Reading changes to a minibinder against an IclR-type protein

The starting design is a 63-residue minibinder with two helices, set against a largely helical surface of an HTH IclR-type domain-containing protein from Pseudomonadota. Its first helix supplies most of the contacts, and its second adds further, mostly nonpolar ones.

Target: MLEFEPTISQRRRFGLFLLSAYRELRNVYPGGFESFLVATCAAMGNRHTGKPVNVSSIAAMTGIPRPTVIRKLHLLEEIGLASRSETRHGTMVSMSAESWDHVRPHVARLLELETELHTVSEN

Starting design: MDYILEVAKIAYFLGQFLLNASDALYKKNGKPTKESKKIRKLGERLIEYAFFLMEEYEKKIHN

In silico complex, binder last:
């Protein structure tokens, strides 16, 4: 049985990393950080099931109201990062494979921050 | 409501974002890179942290 119990210092380092990630990611997608959460949730579901993800599920998982989720998806669609379709299961969302080239430099910057988190986690 | 769950949620979604990115970069190139392996490890650590926080919350509300 593995135990993971971060120290107070490690919790502070995790918090600083999360704040830095917010600053890096808030402008990656049109529509700000809420668009990041929507896109991440959709991509997570796409990856897990291999299928499009229901908009209502995205709203439930993120805590973002459904009308706001729809607005963010419109912004993502306008630049080709997502697509929507209407089905008997509702409005469904897929993130494009090409959307990852869009975020690649930002992921690289988050990797640079990893050294601080990794060092704190090993203590 | 405690902020523990909010921090756990953010850590969870950021972790999942990094896992998604690792998989997408790997599948596009066909091979894992040093960077994609580091990104996956970071994502996994963040998800572990999110689960740790969720467990701490459950202990806190458990009688």
């Amino acid at each position: 049985m593995l135990e993971f119990e971060p120290t107070i210092s490690q919790r502070r380092r995790f918090g600083l990393f999360l704040l830095s990630a917010y600053r890096e990611l808030r402008n990656v997608y049109p529509g700000g950080f809420e668009s990041f959460l929507v896109a991440t949730c959709a991509a997570m579901g796409n990856r897990h099931t291999g299928k499009p993800v229901n908009v209502s599920s995205i709203a439930a998982m993120t805590g973002i109201p459904r009308p706001t989720v729809i607005r963010k998806l419109h912004l993502l669609e306008e630049i080709g990062l997502a697509s929507r379709s209407e089905t008997r299961h509702g409005t469904m969302v897929s993130m494009s494979a090409e959307s990852w080239d869009h975020v690649r430099p930002h992921v690289a910057r988050l990797l640079e921050l990893e050294t601080e988190l990794h060092t704190v986690s090993e203590n | 409501m405690d902020y523990i769950l909010e921090v756990a949620k953010i850590a969870y979604f950021l972790g999942q974002f990094l896992l998604n990115a690792s998989d997408a970069l790997y599948k596009k190139n066909g091979k894992p890179t040093k960077e994609s392996k580091k990104i996956r490890k970071l994502g996994e650590r963040l998800i572990e942290y999110a689960f740790f926080l969720m467990e701490e919350y459950e202990k806190k509300i458990h009688n």

All structures and outcomes here are computed, and none has been tested experimentally. Each variant is made from and compared with the baseline, the best design so far. Changes are always to the binder.

Should V7D be considered a gain-of-binding variant? V7, on the first helix, only grazes target L18.

Prediction: No, it loses binding heavily, and no reliable pose emerges. Aspartate may be costly to shield from water beside a leucine, though so faint a contact hardly explains the size of the loss.

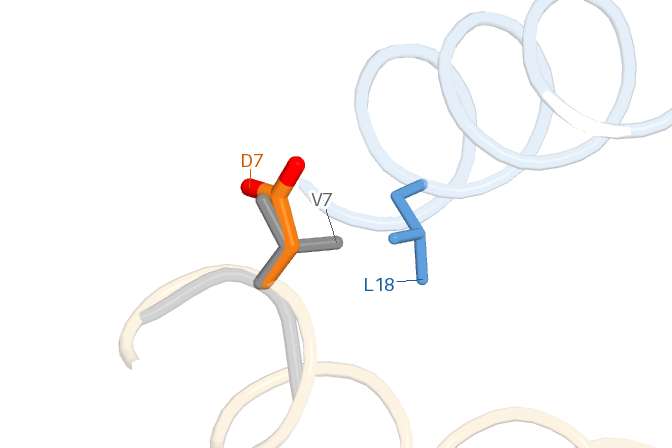
V7D near target L18, with the variant overlaid on the earlier pose, the old side chain gray, the new orange and target residues blue. The close-ups each come from a single predicted structure, whose polar contacts are dashed; some don't hold up in repeat predictions, and the text doesn't count them.

Would F17L with F52L likely compromise the binder's hold? Binder F17 nestles among target L25, F36, W100, V103 and V107; F52, on the second helix, meets target P6 and R11.

Prediction: Yes, likely severely, leaving the binder without a dependable placement. Leucine may fill less space than either ring, but the two effects cannot be separated.

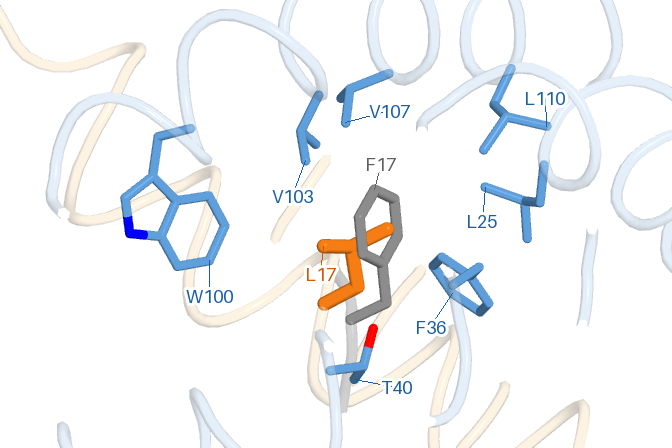
F17L among target L25, F36, W100, V103 and V107.

Is F13P with R45M an upgrade? Binder F13 rests against target L37, C41, M61 and T62, while R45 brushes target S121.

Prediction: No, a steep downgrade, with no trustworthy pose. Proline removes the ring and tends to disrupt helices, making it the likelier cause, though R45M may contribute.

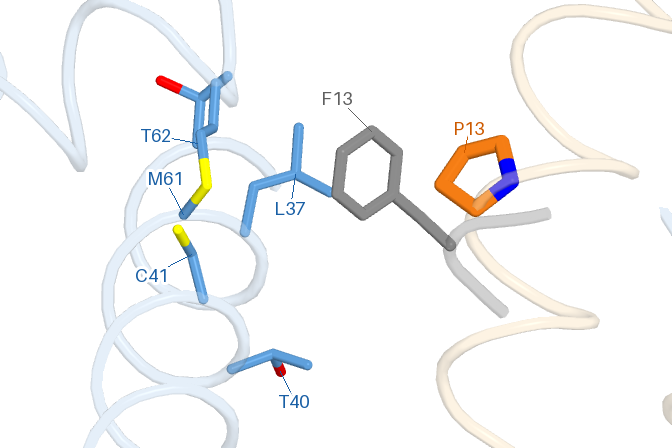
F13P beside target L37, C41, M61 and T62.

Should N20H be considered a gain-of-binding variant? N20 hydrogen-bonds to target R47 and the backbone of T40, and touches A43 and W100.

Prediction: No, binding is neutral. Histidine lies against target M44 and W100, and neighboring contacts shift. New packing may offset the lost hydrogen bonds.

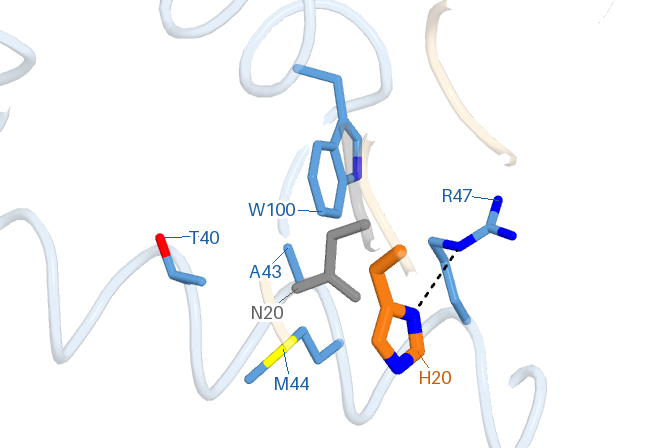
N20H with target T40, A43, M44, R47 and W100.

Would L14K likely weaken the hold? Binder L14, on the first helix, contacts target F17 and A21.

Prediction: Yes, likely drastically, and the pose becomes uncertain. Lysine probably forces a charge into nonpolar surroundings that cannot compensate for it.

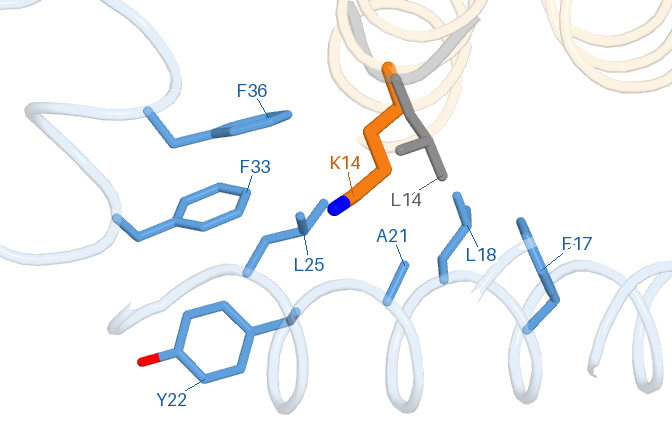
L14K overlaid on the earlier pose, near target F17, A21, L25 and F36.

Is L18Y an upgrade? Binder L18 makes only glancing contact with target L110.

Prediction: No, a major downgrade, with no convincing pose. Tyrosine's hydroxyl may lack room or a partner on this oily surface.

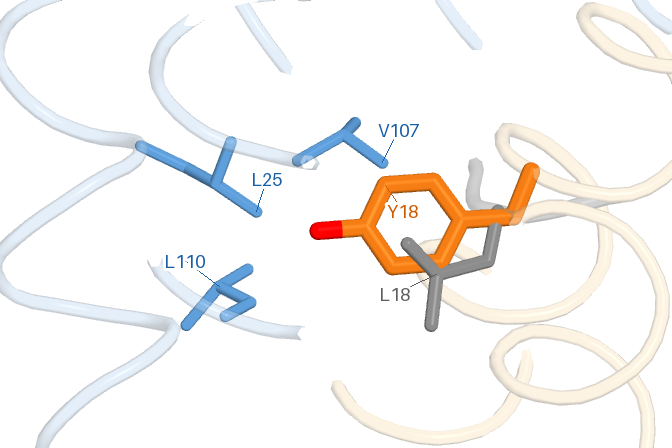
L18Y near target L25, V107 and L110.

Should A11S be considered a gain-of-binding variant? A11, on the first helix, just reaches target L18.

Prediction: Yes, it gains binding, and A11S enters the baseline. Serine sits more firmly against that leucine. Its slightly greater size may close a gap, although the contacts do not explain why a polar group suits the spot.

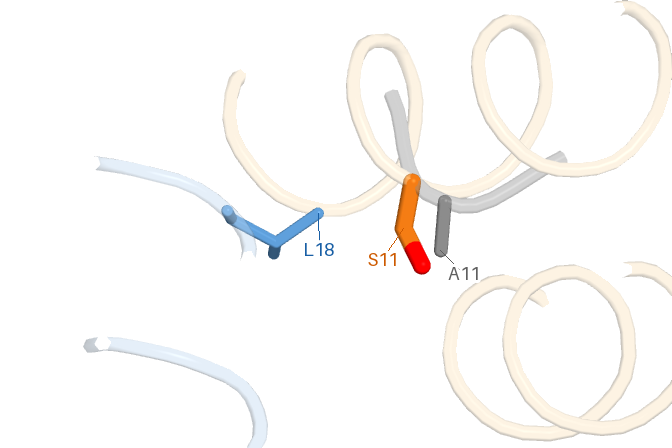
A11S beside target L18.

Would F17I likely compromise the hold? In this baseline, binder F17 touches target L25, F36, V103 and V107.

Prediction: Yes, likely badly, with no reliable placement. This lone change suggests that being hydrophobic is insufficient here: the pocket seems to need a broad, flat ring.

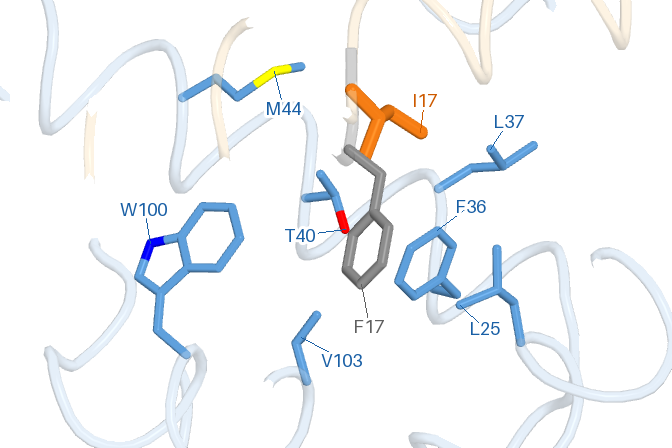
F17I among target L25, F36, W100 and V103.

Is F13R an upgrade? Binder F13 now leans on target L37, T40, C41 and T62.

Prediction: No, a large downgrade that leaves the pose in doubt. Arginine suits helices, so the likely trouble is exchanging a well-packed ring for a charge in a mostly nonpolar site.

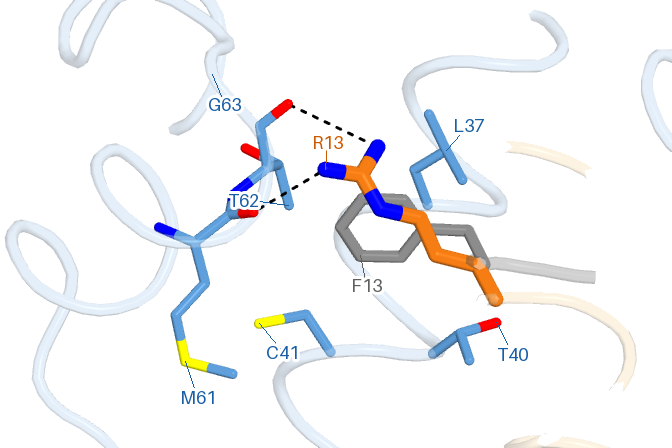
F13R beside target L37, T40, C41 and T62.

Should L14V be considered a gain-of-binding variant? Binder L14 currently rests on target F17.

Prediction: Yes, it gains binding, and L14V is carried forward. Valine contacts target L25 and F36 instead. A shorter side chain may let the helix settle more snugly while keeping the nonpolar character that lysine lacks.

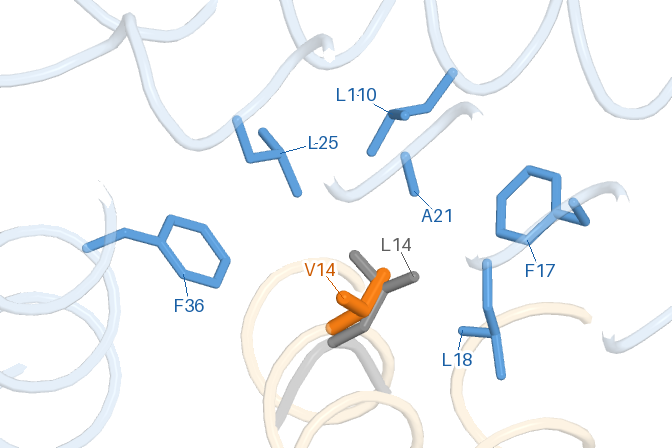
L14V among target F17, A21, L25 and F36.

Would K9Q likely loosen the hold? K9 touches target T62 and hydrogen-bonds to its backbone.

Prediction: Unlikely; the hold probably stays the same, and K9 remains. Glutamine keeps the hydrogen bond, suggesting that a donor suffices without a positive charge.

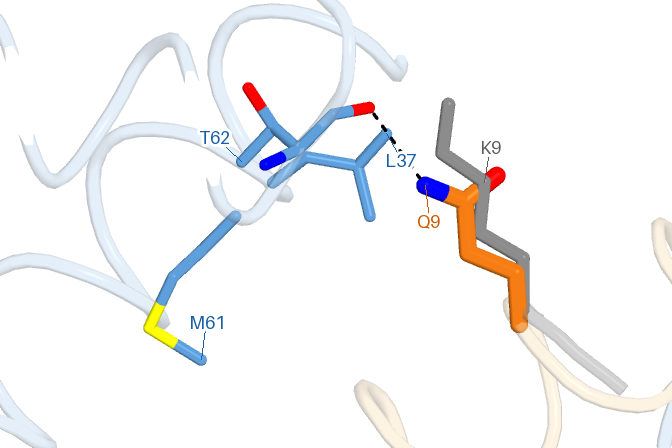
K9Q near target L37, M61 and T62.

Is L18F with L25E an upgrade? Binder L18 skims target V107 and L110, and binder L25 lies against target W100 and R104.

Prediction: Yes, an upgrade, and both changes join the baseline. Binder F18 presses on target F17, V107 and L110, while E25 forms a salt bridge with target R104. Binder D23 loses its bridge to target R47, and binder K28 and R45 lie near like charges. Fuller packing without tyrosine's hydroxyl and the new charge pair could both help; neither can be credited alone.

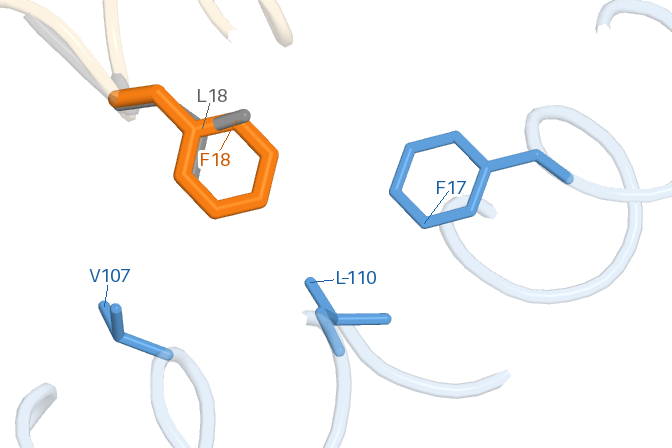
L18F against target F17, V107 and L110.

Should D23A with E48A be considered a gain-of-binding variant? D23 touches target R47, and E48, on the second helix, grazes target F4.

Prediction: No, binding is neutral. A23 still meets target R47, while A48 has no lasting contact. With the D23 salt bridge already gone, there is probably little to lose.

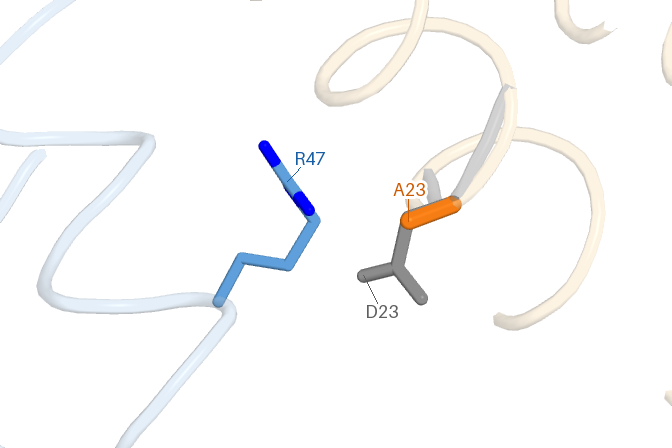
D23A beside target R47.

Would I10L with E48A likely compromise the hold? I10 contacts target F33, and E48 lightly touches target F4.

Prediction: Unlikely; the hold probably changes little. L10 reaches target L18, Y22 and F33, and A48 meets target F4. Binder F13 loses target C41 and V14 loses target F36, so packing may simply be redistributed.

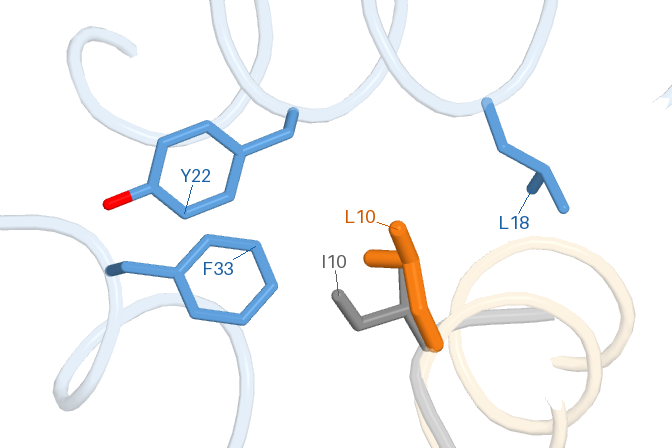
I10L among target L18, Y22 and F33.

Is F17S with F52E an upgrade? Binder F17 sits among target L25, F36, V103 and V107, and F52 covers target F4, P6 and R11.

Prediction: No, a severe downgrade. S17 touches only target F36 and T40, and E52 finds no steady partner, although binder D23 and E56 form salt bridges to target R47 and R11. Emptying the pocket is a plausible cause, given F17I, but F52E may add to the damage.

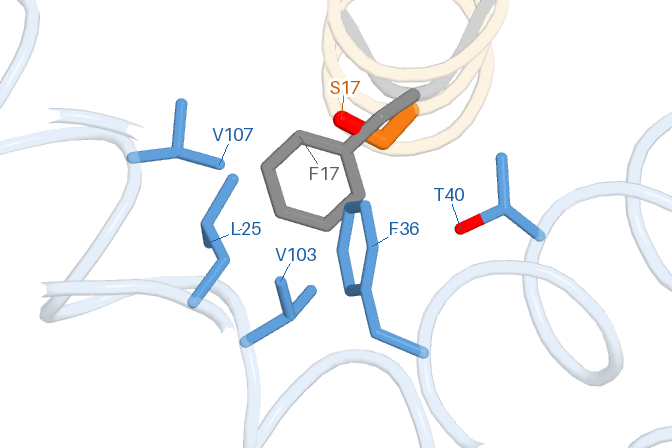
F17S among target L25, F36, T40, V103 and V107.

Should K28E with F52V be considered a gain-of-binding variant? K28 lies near the like charge of target R104, and F52 contacts target F4, P6 and R11.

Prediction: No, binding is neutral. E28 pairs with target R104 and hydrogen-bonds to W100, but approaches the negative D101. V52 touches target L2 and P6, and binder E56 bridges to target R11. Gains and losses may cancel; at least in this pairing, position 52 can do without a ring.

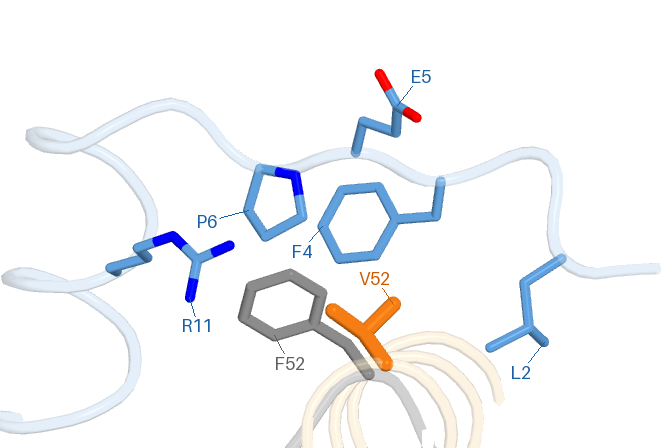
F52V near target L2, F4, P6 and R11.

Would I10L with E35T likely weaken the hold? I10 rests on target F33, and E35 brushes target L111.

Prediction: Unlikely; the hold probably stays level. L10 again adds target L18 and Y22, while T35 makes no consistent contact. Binder F13 and V14 lose the same contacts as with the other I10L variant, and E25 loses its salt bridge, perhaps offsetting the added packing.

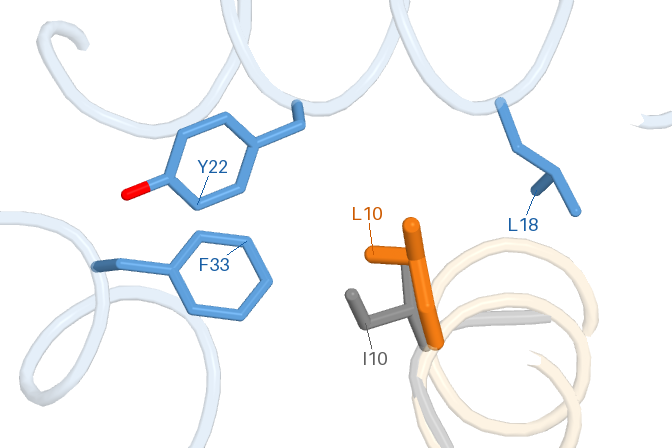
I10L with target L18, Y22 and F33.

The best design overall carries A11S, L14V, L18F and L25E. It is predicted to bind far better than the start, with a confidently modelled interface.

Final design: MDYILEVAKISYFVGQFFLNASDAEYKKNGKPTKESKKIRKLGERLIEYAFFLMEEYEKKIHN

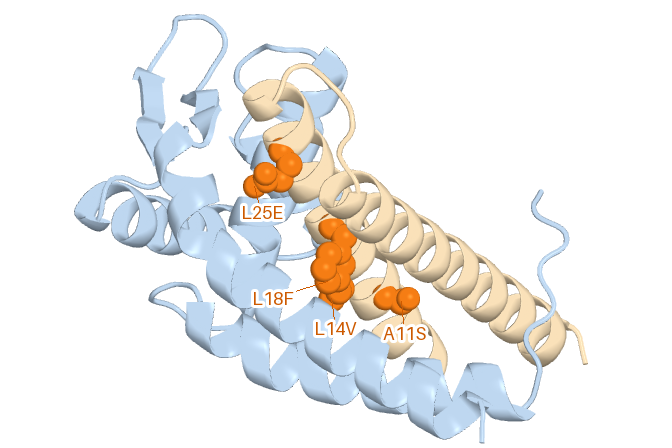
The final complex, with the target pale blue, the binder pale orange and side chains that differ from the start as orange spheres.

The predictions favor a nonpolar core on the binder's first helix: phenylalanine at 13 against target L37, C41 and T62, phenylalanine at 17 among target L25, F36, V103 and V107, and compact valine at 14. They also favor serine at 11 and, as a pair, phenylalanine at 18 with glutamate at 25 facing target R104. Binder I39, L42, L46 and Y49 extend the packing along the second helix, though none is varied here.

Positions 9, 10, 20, 23, 28, 35, 48 and 52 accept certain substitutions, several only tried in pairs, with no predicted gain. The computed outcomes argue against aspartate at 7, positive charges at 13 or 14, tyrosine at 18, giving up the ring at 17 and, less certainly, proline at 13.